A glutamate stands out on this face of a Verrucomicrobiota polyprenyl synthetase, presenting an acidic side chain at the end of a leucine-rich helix. The binder aimed at it is a nanobody.

Target sequence: MFRAACEVGTHLAGFPKETTLQAGNFGSSLGIIYQIYDDLVDSFGNPRDINKSLGSDFESGKVTLPLLLLLEEVNDSESANLLSILQQRRDIPQDRKLIVELLGKYHILDKCMEELNSKVRSATACLNGIEEENLISNLKCFLRSFSYKLKNLNDLRTSNFLAV

Starting nanobody: QVQLQESGGGSVQAGGSLKLSCAASGRTFNTYIMGWFRQAPGQDREFVATILWRGKAFYADSVKGRFTISRDNAKNTGYLQMNSLKPEDTAVYYCAAASSGSLRDESEYSYWGQGTQVTVSS

Structure prediction before any mutation:
């Protein structure tokens, strides 16, 4: 979606093919950033309701960034438990409680925020070398509204998702 | 976007070793998980191993203890070290990448290499 919008819009405005490809790469990076954001809000947006904790992606069997980062950090015993839970029905509250506790133990929301910020920096770097200031401004428009999304994630982090 | 190219396949006698490589091109390899899958003639493609972008690895039971997956993010390259090879390991081996999704489910991998043949003779 974002890749095509950025690439086609830049092409129709008459920019060279190389600039058009750079705008496309920026658009692809935006897509990844927004997907990560949506995954984080889904996973961490309902911390106090154990039946809704971990979000609808968890209920549907998806493994998104928080769970992938958790799998990176856990020891072998915890890893075996997590893999068992992820391959079975995900409707047991004790299993959800274990995952929520591990997300807190390993500071996973903080690690997710660092990954998201890294990808925002990489997306901005896709625009390096473009000298057309109106094009840069238009493309960066997609990032400006993101400041409110980052504030929302920070509010989730400071709510101490997993200390309750 | 990432493009993947496997290498290192070939023929070896049972008990032997091979090391497969998966060279990635594109600027986002270090943000992808990488998997190896294999397909023997007349069979469905099956999961072999997955490595997360910071090095945590997961294996199919049939290869655990014999195969080791690794990655070198500086070189944009993943590896599959295959030891104690058996005739049933004969297959085309595919490298795959995903930015999110399942560890073992091939449908969650968005990018695939062309495959490299591994043949293990008795």
């Amino acid at each position: 979606m974002f890749r095509a919008a950025c690439e086609v819009g830049t092409h129709l405005a008459g920019f060279p093919k190389e600039t058009t490809l750079q705008a496309g790469n920026f658009g692809s990076s935006l897509g990844i950033i927004y997907q990560i954001y949506d995954d984080l809000v889904d996973s961490f947006g309902n911390p106090r309701d154990i039946n809704k904790s971990l979000g609808s992606d968890f209920e549907s069997g998806k493994v998104t960034l928080p769970l992938l980062l958790l799998l990176e950090e856990v020891n072998d015993s915890e890893s075996a438990n997590l893999l068992s839970i992820l391959q079975q029905r995900r409707d047991i509250p004790q299993d959800r409680k274990l995952i929520v506790e591990l997300l807190g133990k390993y500071h996973i929301l903080d690690k997710c925020m660092e990954e998201l910020n890294s990808k925002v920096r990489s997306a901005t770097a896709c625009l390096n070398g473009i000298e057309e200031e109106n094009l840069i401004s238009n493309l960066k428009c997609f990032l400006r509204s993101f400041s409110y999304k980052l504030k929302n994630l920070n509010d989730l982090r400071t709510s101490n998702f997993l200390a309750v | 976007q990432v493009q993947l190219q496997e290498s290192g396949g070939g023929s070896v006698q049972a008990g032997g070793s091979l090391k497969l490589s998966c060279a990635a091109s594109g600027r986002t390899f270090n943000t992808y998980i990488m998997g190896w899958f294999r397909q023997a003639p007349g069979q469905d493609r099956e999961f072999v191993a997955t490595i997360l972008w910071r090095g945590k690895a997961f294996y199919a039971d049939s290869v655990k203890g014999r195969f080791t997956i690794s990655r070198d993010n500086a070189k944009n390259t993943g590896y599959l070290q295959m030891n104690s090879l058996k005739p049933e390991d004969t297959a085309v081996y595919y490298c795959a990448a995903a930015s999110s999704g399942s560890l073992r489910d091939e449908s969650e991998y968005s990018y695939w290499g062309q495959g490299t043949q591994v043949t293990v003779s008795s």

Numbering runs sequentially along each chain, not by an antibody scheme. All structures and outcomes here come from computation, not experiment.

That glutamate is the target's E72. At the start, the binder's CDR2 loop meets it with L52 and the backbones of W53 and R54. W53 also rests on target L65, L68 and L69, while binder F58 covers target L71 and L83. Each variant is built on the current lead, initially this design.

## Variant 1

Does L103R hurt or help predicted binding?

Result: It hurts greatly. L103 in CDR3 grazes target L71 and L83, and with arginine the nanobody cannot be placed reliably. A charge is probably unwelcome beside these leucines.

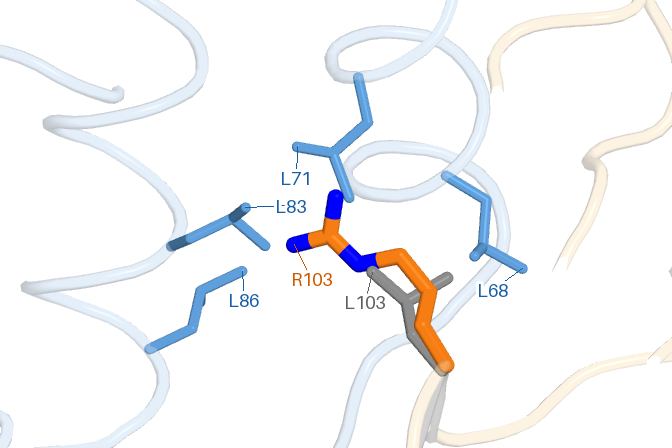
L103R overlaid on the earlier pose near target L71 and L83, with the old side chain gray, the new orange and target residues blue. Here and below, any dashes link polar atoms that lie close in one sampled model; the text goes by what most predictions agree on, which may be fewer bonds.

## Variant 2

Claim: R27N+G55S+F58I+L103A binds better than the current lead. Agree or disagree?

Result: Disagree; it is predicted to bind worse. No dependable complex emerges. Of the residues replaced, only F58 makes substantial contact, with target L71 and L83. Losing its ring may matter, but the four effects cannot be separated.

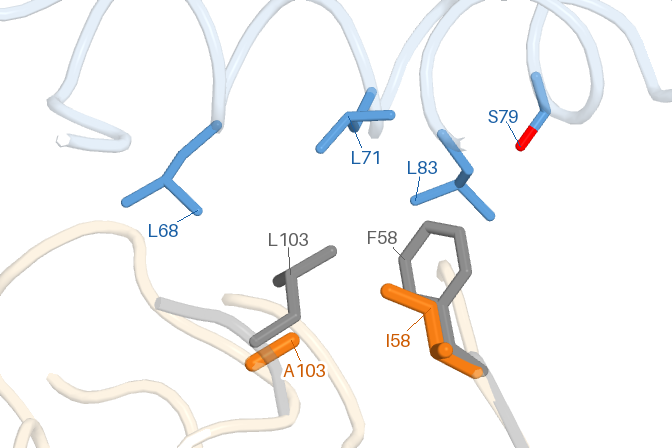
F58I and L103A overlaid on the earlier pose near target L68, L71 and L83.

## Variant 3

G55Y+K56R+F58Y+R104M: keep or toss, binding-wise?

Result: Toss; modelled binding worsens. Binder G55 and K56 lie lightly against target E72, F58 covers leucines, and R104 brushes target Q87. The variant's placement is uncertain. Tyrosine at 55 might strain the CDR2 turn, though nothing isolates it.

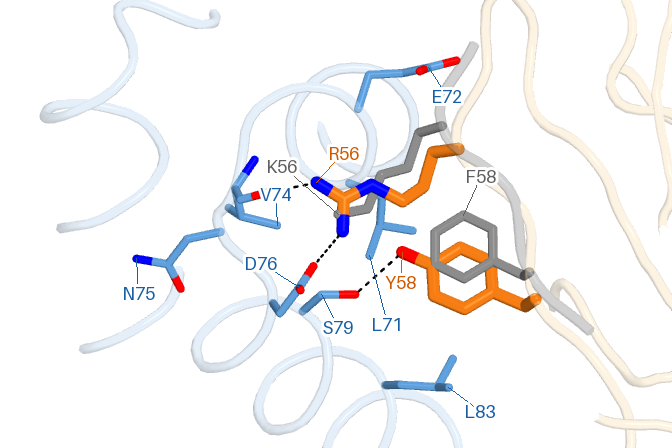
K56R and F58Y near target L71, E72, D76 and L83.

## Variant 4

Does G55Q+K56Y+L103F+R104I hurt or help?

Result: It hurts predicted binding badly. All four original residues only skim the target, around E72, L83 and Q87. With no trustworthy model of the new complex, contacts do not explain the loss.

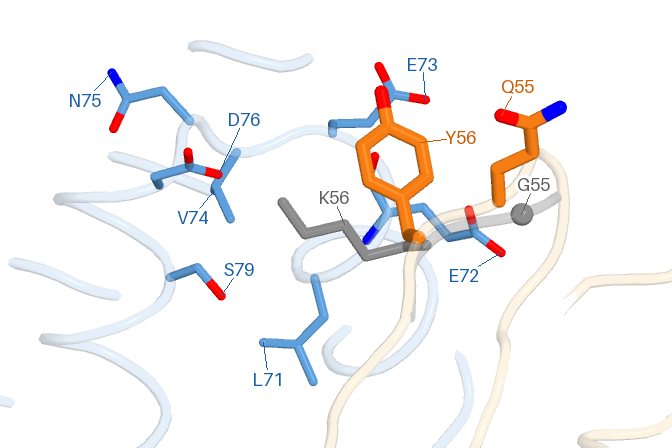
K56Y and G55Q overlaid on the earlier pose near target E72, V74 and S79.

## Variant 5

Claim: F29D makes a better binder. Agree or disagree?

Result: Agree; it is predicted to bind far better and becomes the current lead. F29 in CDR1 has no stable partner, whereas D29 lies against target K119 and hydrogen-bonds to it through the binder backbone.

The nanobody also shifts. Its N30 reaches target I32, and its Y32 meets target L65 and hydrogen-bonds to E115, while binder W53 leaves its three leucines. Aspartate plausibly suits the nearby lysine, but the gain may owe more to this wider engagement of CDR1.

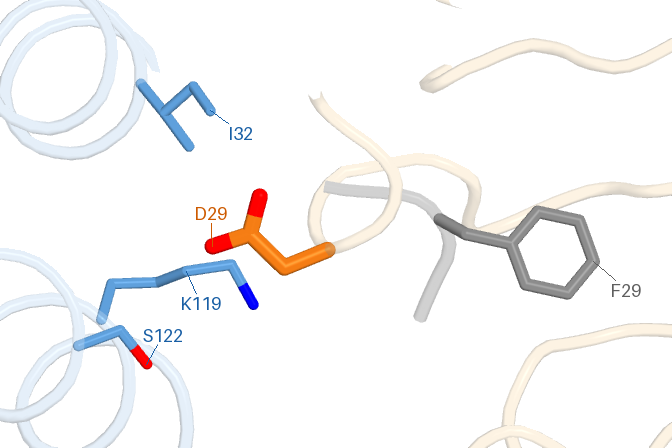
F29D near target I32, K119 and S122, with the old binder overlaid on the new pose.

## Variant 6

S102Q: keep or toss?

Result: Either; computed binding is about equal, so the lead retains serine. S102 has no lasting contact. Glutamine hydrogen-bonds to the backbone of target G61, and binder S100 gains contact with target K62. The cost of ordering and desolvating a flexible side chain may cancel the benefit.

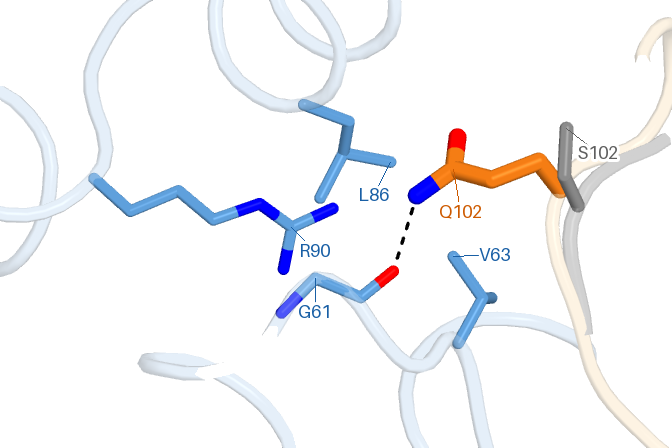
S102Q near target G61 and V63.

## Variant 7

Does R54S hurt or help?

Result: It hurts predicted binding severely. R54 forms a salt bridge with target E73 and a backbone hydrogen bond to E72. Serine touches target L71 and E72 but makes neither bond. The nanobody moves, weakening CDR1's hold and bringing like charges together: binder R27 near target K119, and binder D29 near target E115. Position 54 apparently helps set the orientation.

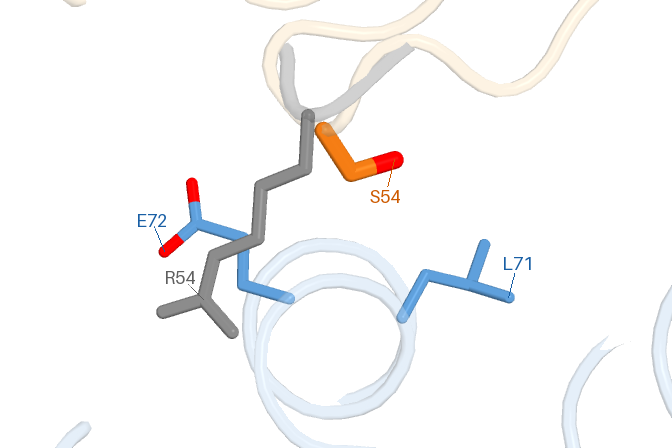
R54S near target L71 and E72, with the old binder overlaid on the new pose.

## Variant 8

Claim: L52Y improves on the current lead. Agree or disagree?

Result: Disagree; expected binding is far worse. L52 fits against target L71 and E72, and tyrosine leaves the docking unresolved. The ring may be too bulky to let the neighbouring CDR2 backbone reach E72.

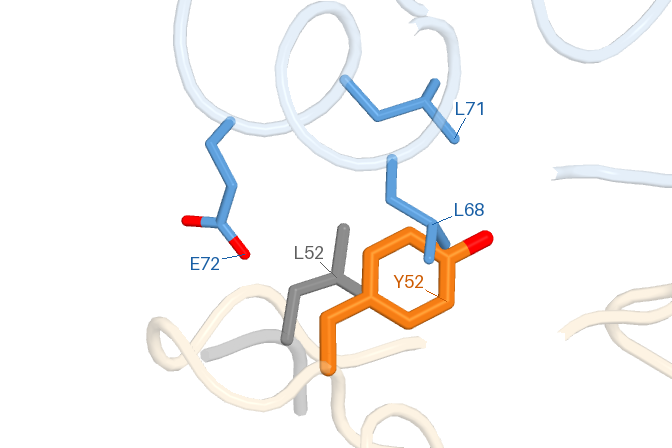
L52Y near target L68, L71 and E72.

## Variant 9

G101L: keep or toss?

Result: Toss; modelled binding drops sharply. G101 makes a backbone-to-backbone hydrogen bond with target V63, which leucine trades for packing against target V63 and L86. The nanobody shifts, gaining CDR2 contacts but losing CDR1's hydrogen bonds to target K119 and E115 and its contact with I32. Glycine probably allows a close approach that a large side chain prevents.

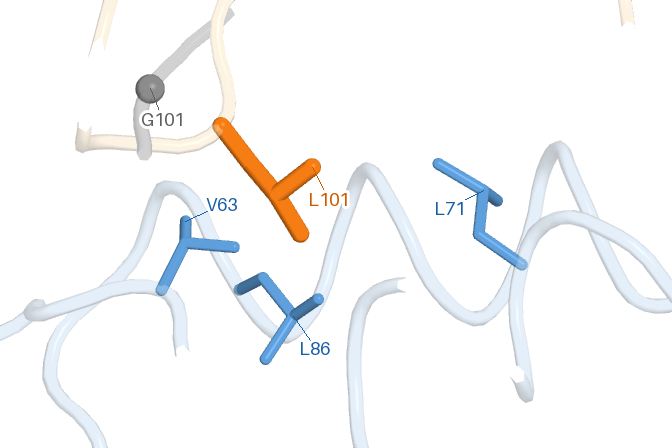
G101L near target V63 and L86, with the old binder overlaid on the new pose.

## Variant 10

Does L103Y hurt or help?

Result: It hurts predicted binding. Leucine lightly touches target L68, L71 and L83, while tyrosine presses on L83 alone. Firmer contact does not explain a loss, though a large ring with a polar tip may fit this greasy patch less well.

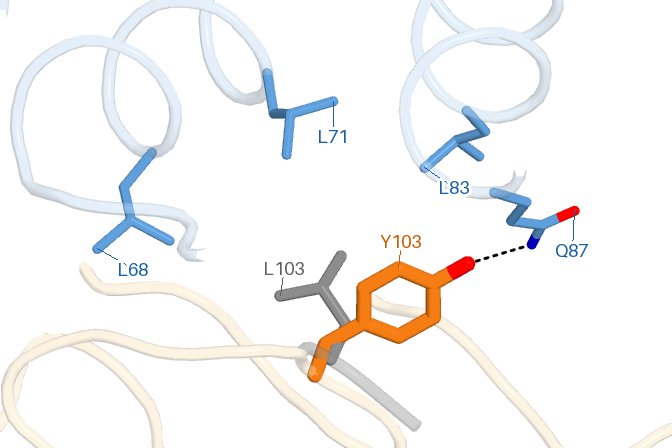
L103Y near target L68, L71 and L83.

## Variant 11

Claim: D29Y+S99I+S100W+G101Y binds better. Agree or disagree?

Result: Disagree; computed binding is much worse, with no convincing bound arrangement. In the lead, D29 and G101 hydrogen-bond to target K119 and V63, while the serines lie by target L68 and T64. Returning a ring to 29 and enlarging 101 both run against earlier single replacements, but neither can take sole blame.

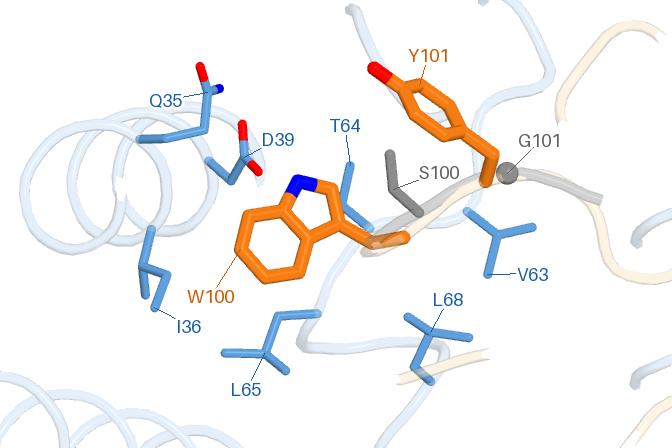
S100W and G101Y near target I36, V63 and T64.

## Variant 12

W53R+R54Y+K56R+E108S: keep or toss?

Result: Keep; predicted binding improves, and all four replacements join D29 in the current lead. Y54 gives up the salt bridge to target E73 but lies against L69 and E115, hydrogen-bonding to the latter. R56 retains lysine's contacts with target E72 and adds a salt bridge to D76, plus hydrogen bonds to S79 and the backbones of L71 and V74. Arginine's broad tip can serve several acceptors at once.

R53 preserves the backbone bond to target E72, and position 108 has no steady contact before or after. The contacts suggest 54 and 56 as contributors, although this variant isolates neither.

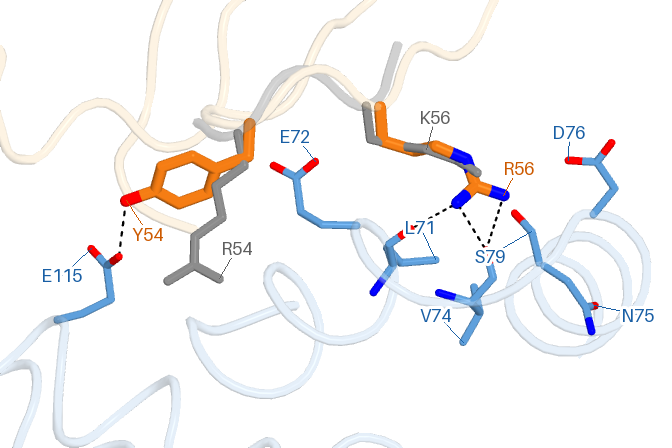
K56R and R54Y near target E72, D76, S79 and E115.

## Variant 13

Does I33V+Y54P+R56K+R104P hurt or help?

Result: It hurts greatly in the prediction, and the nanobody finds no clear seat. Proline lacks the amide hydrogen that position 54 offers target E72, lysine is unlikely to match R56's network, and valine shortens a side chain resting on target L68. Any of these could contribute, as could proline stiffening CDR3.

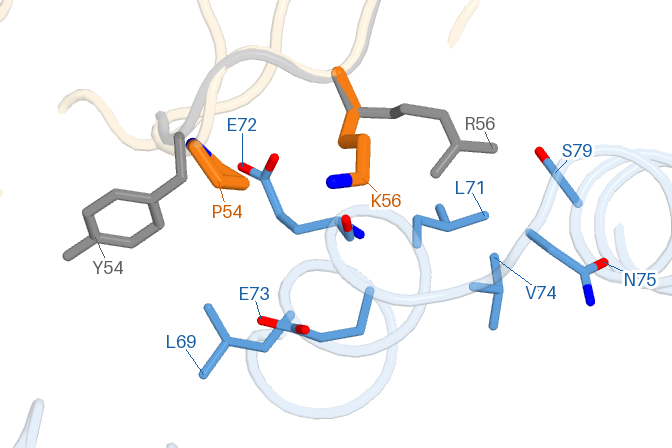
R56K and Y54P overlaid on the earlier pose near target L69, E72 and S79.

## Variant 14

Claim: Y32V+G55N+S100T+L103I beats the current lead. Agree or disagree?

Result: Disagree; it is expected to bind far worse, and its placement is unreliable. Valine cannot reproduce Y32's hydrogen bonds to target E115 and K119. That is a plausible cause, but G55's backbone bond to target E72 and S100's contact with target T64 are also at stake.

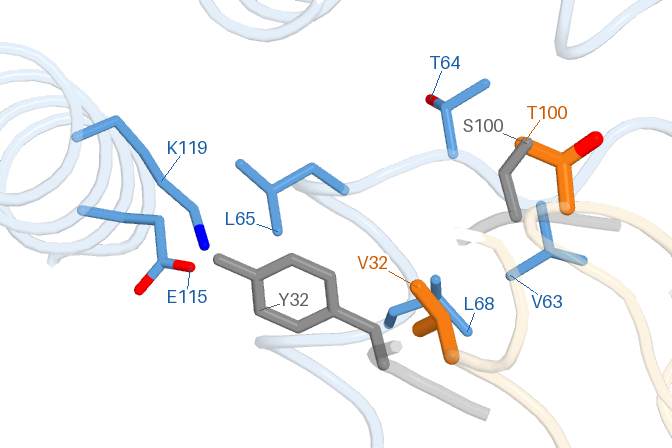
Y32V and S100T near target T64, L65, E115 and K119.

## Variant 15

S100W: keep or toss?

Result: Toss; modelled binding worsens. Serine sits against target T64, and tryptophan keeps that contact while reaching target Q35 and I36. These contacts leave the loss unexplained, but show that touching more of the target need not help.

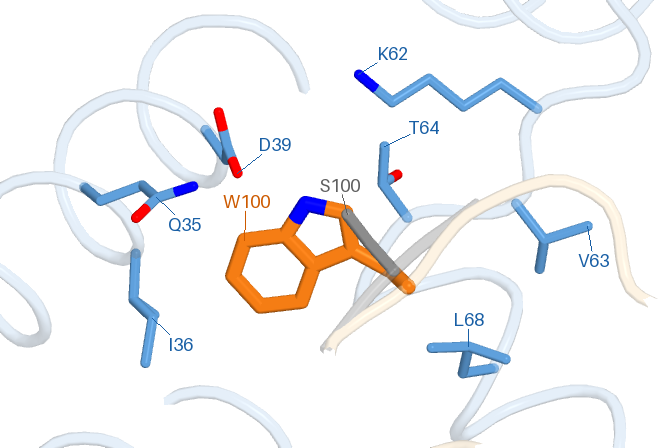
S100W near target Q35, I36 and T64.

## Variant 16

Does D29Y+Y32L+G101L+L103W hurt or help?

Result: It hurts predicted binding heavily, and no credible complex forms. Binder D29, Y32 and G101 all supply hydrogen bonds, to target K119, E115 and V63, while L103 borders the leucine patch. G101L is already damaging alone in an earlier lead; the share of the others is unknown.

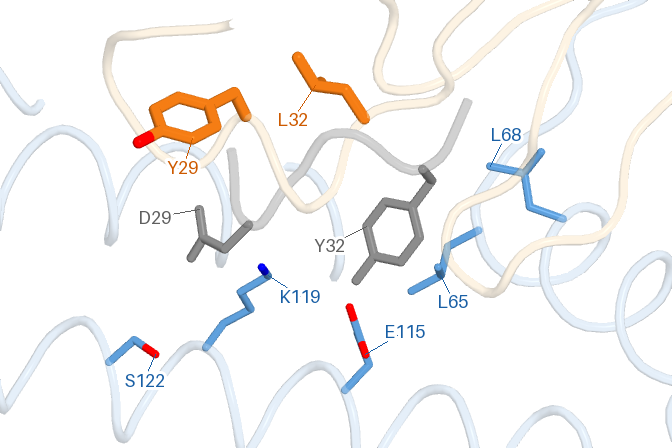
Y32L and D29Y near target L65, E115 and K119.

## Variant 17

Claim: R53W+Y54R+R56K+R104P is the better binder. Agree or disagree?

Result: Disagree; computed binding is far worse. CDR2 returns to its original sequence, keeping its backbone bonds to target E72 and regaining the E73 salt bridge, and binder R27 picks up target I32. However, Y54's contacts with target L69 and E115 vanish, as does R56's network around target D76. These losses probably matter, although P104, still just brushing target Q87, may contribute.

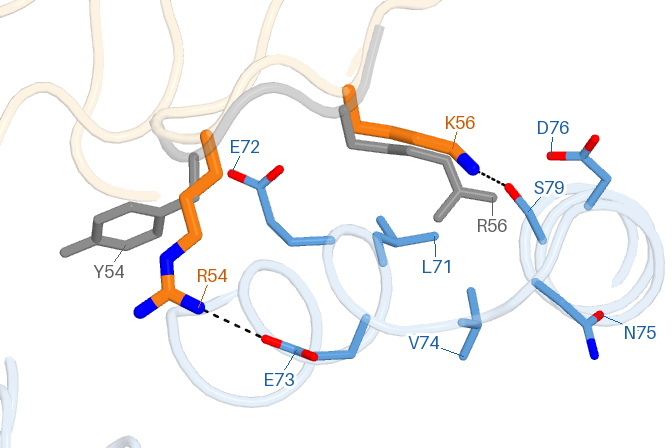
R56K and Y54R near target E72, E73, D76 and S79.

## Variant 18

Y54F: keep or toss?

Result: Toss; predicted binding worsens. Phenylalanine preserves the packing against target L69 and E72 and the backbone bond, but loses contact with target E115. Since only the hydroxyl is removed, its hydrogen bond very likely contributes.

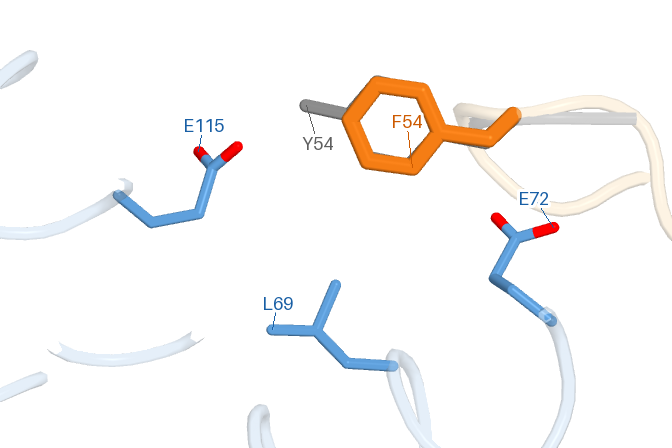
Y54F near target L69, E72 and E115.

## What this target wants

The best design is variant 12, carrying F29D+W53R+R54Y+K56R+E108S and predicted to bind far better than the start.

Final sequence: QVQLQESGGGSVQAGGSLKLSCAASGRTDNTYIMGWFRQAPGQDREFVATILRYGRAFYADSVKGRFTISRDNAKNTGYLQMNSLKPEDTAVYYCAAASSGSLRDESSYSYWGQGTQVTVSS

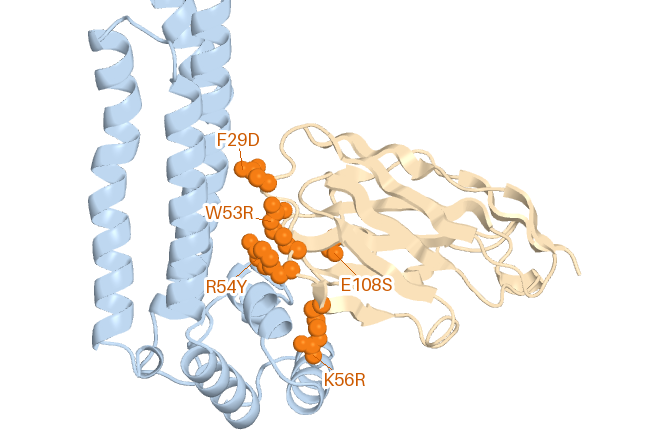
The final complex, with the target pale blue, the binder pale orange and side chains that differ from the start as orange spheres.

The predictions favor a CDR2 whose backbone, from 53 to 56, cradles target E72. Around that anchor they favor tyrosine at 54 to reach target E115 and, on evidence from combined replacements, arginine at 56 to engage target D76 and S79. Binder L52, F58 and I33 supply hydrophobic cover for the target's leucines.

In CDR1, they favor aspartate over an aromatic ring at 29, with Y32 bonding to target E115 and K119. In CDR3, they favor a small serine at 100, glycine at 101 against target V63, and leucine at 103.

They disfavor extra bulk at 52, 100 and 101, arginine or tyrosine at 103, and serine or phenylalanine at 54. New contacts that come at the expense of CDR1's hold are predicted to be a poor trade.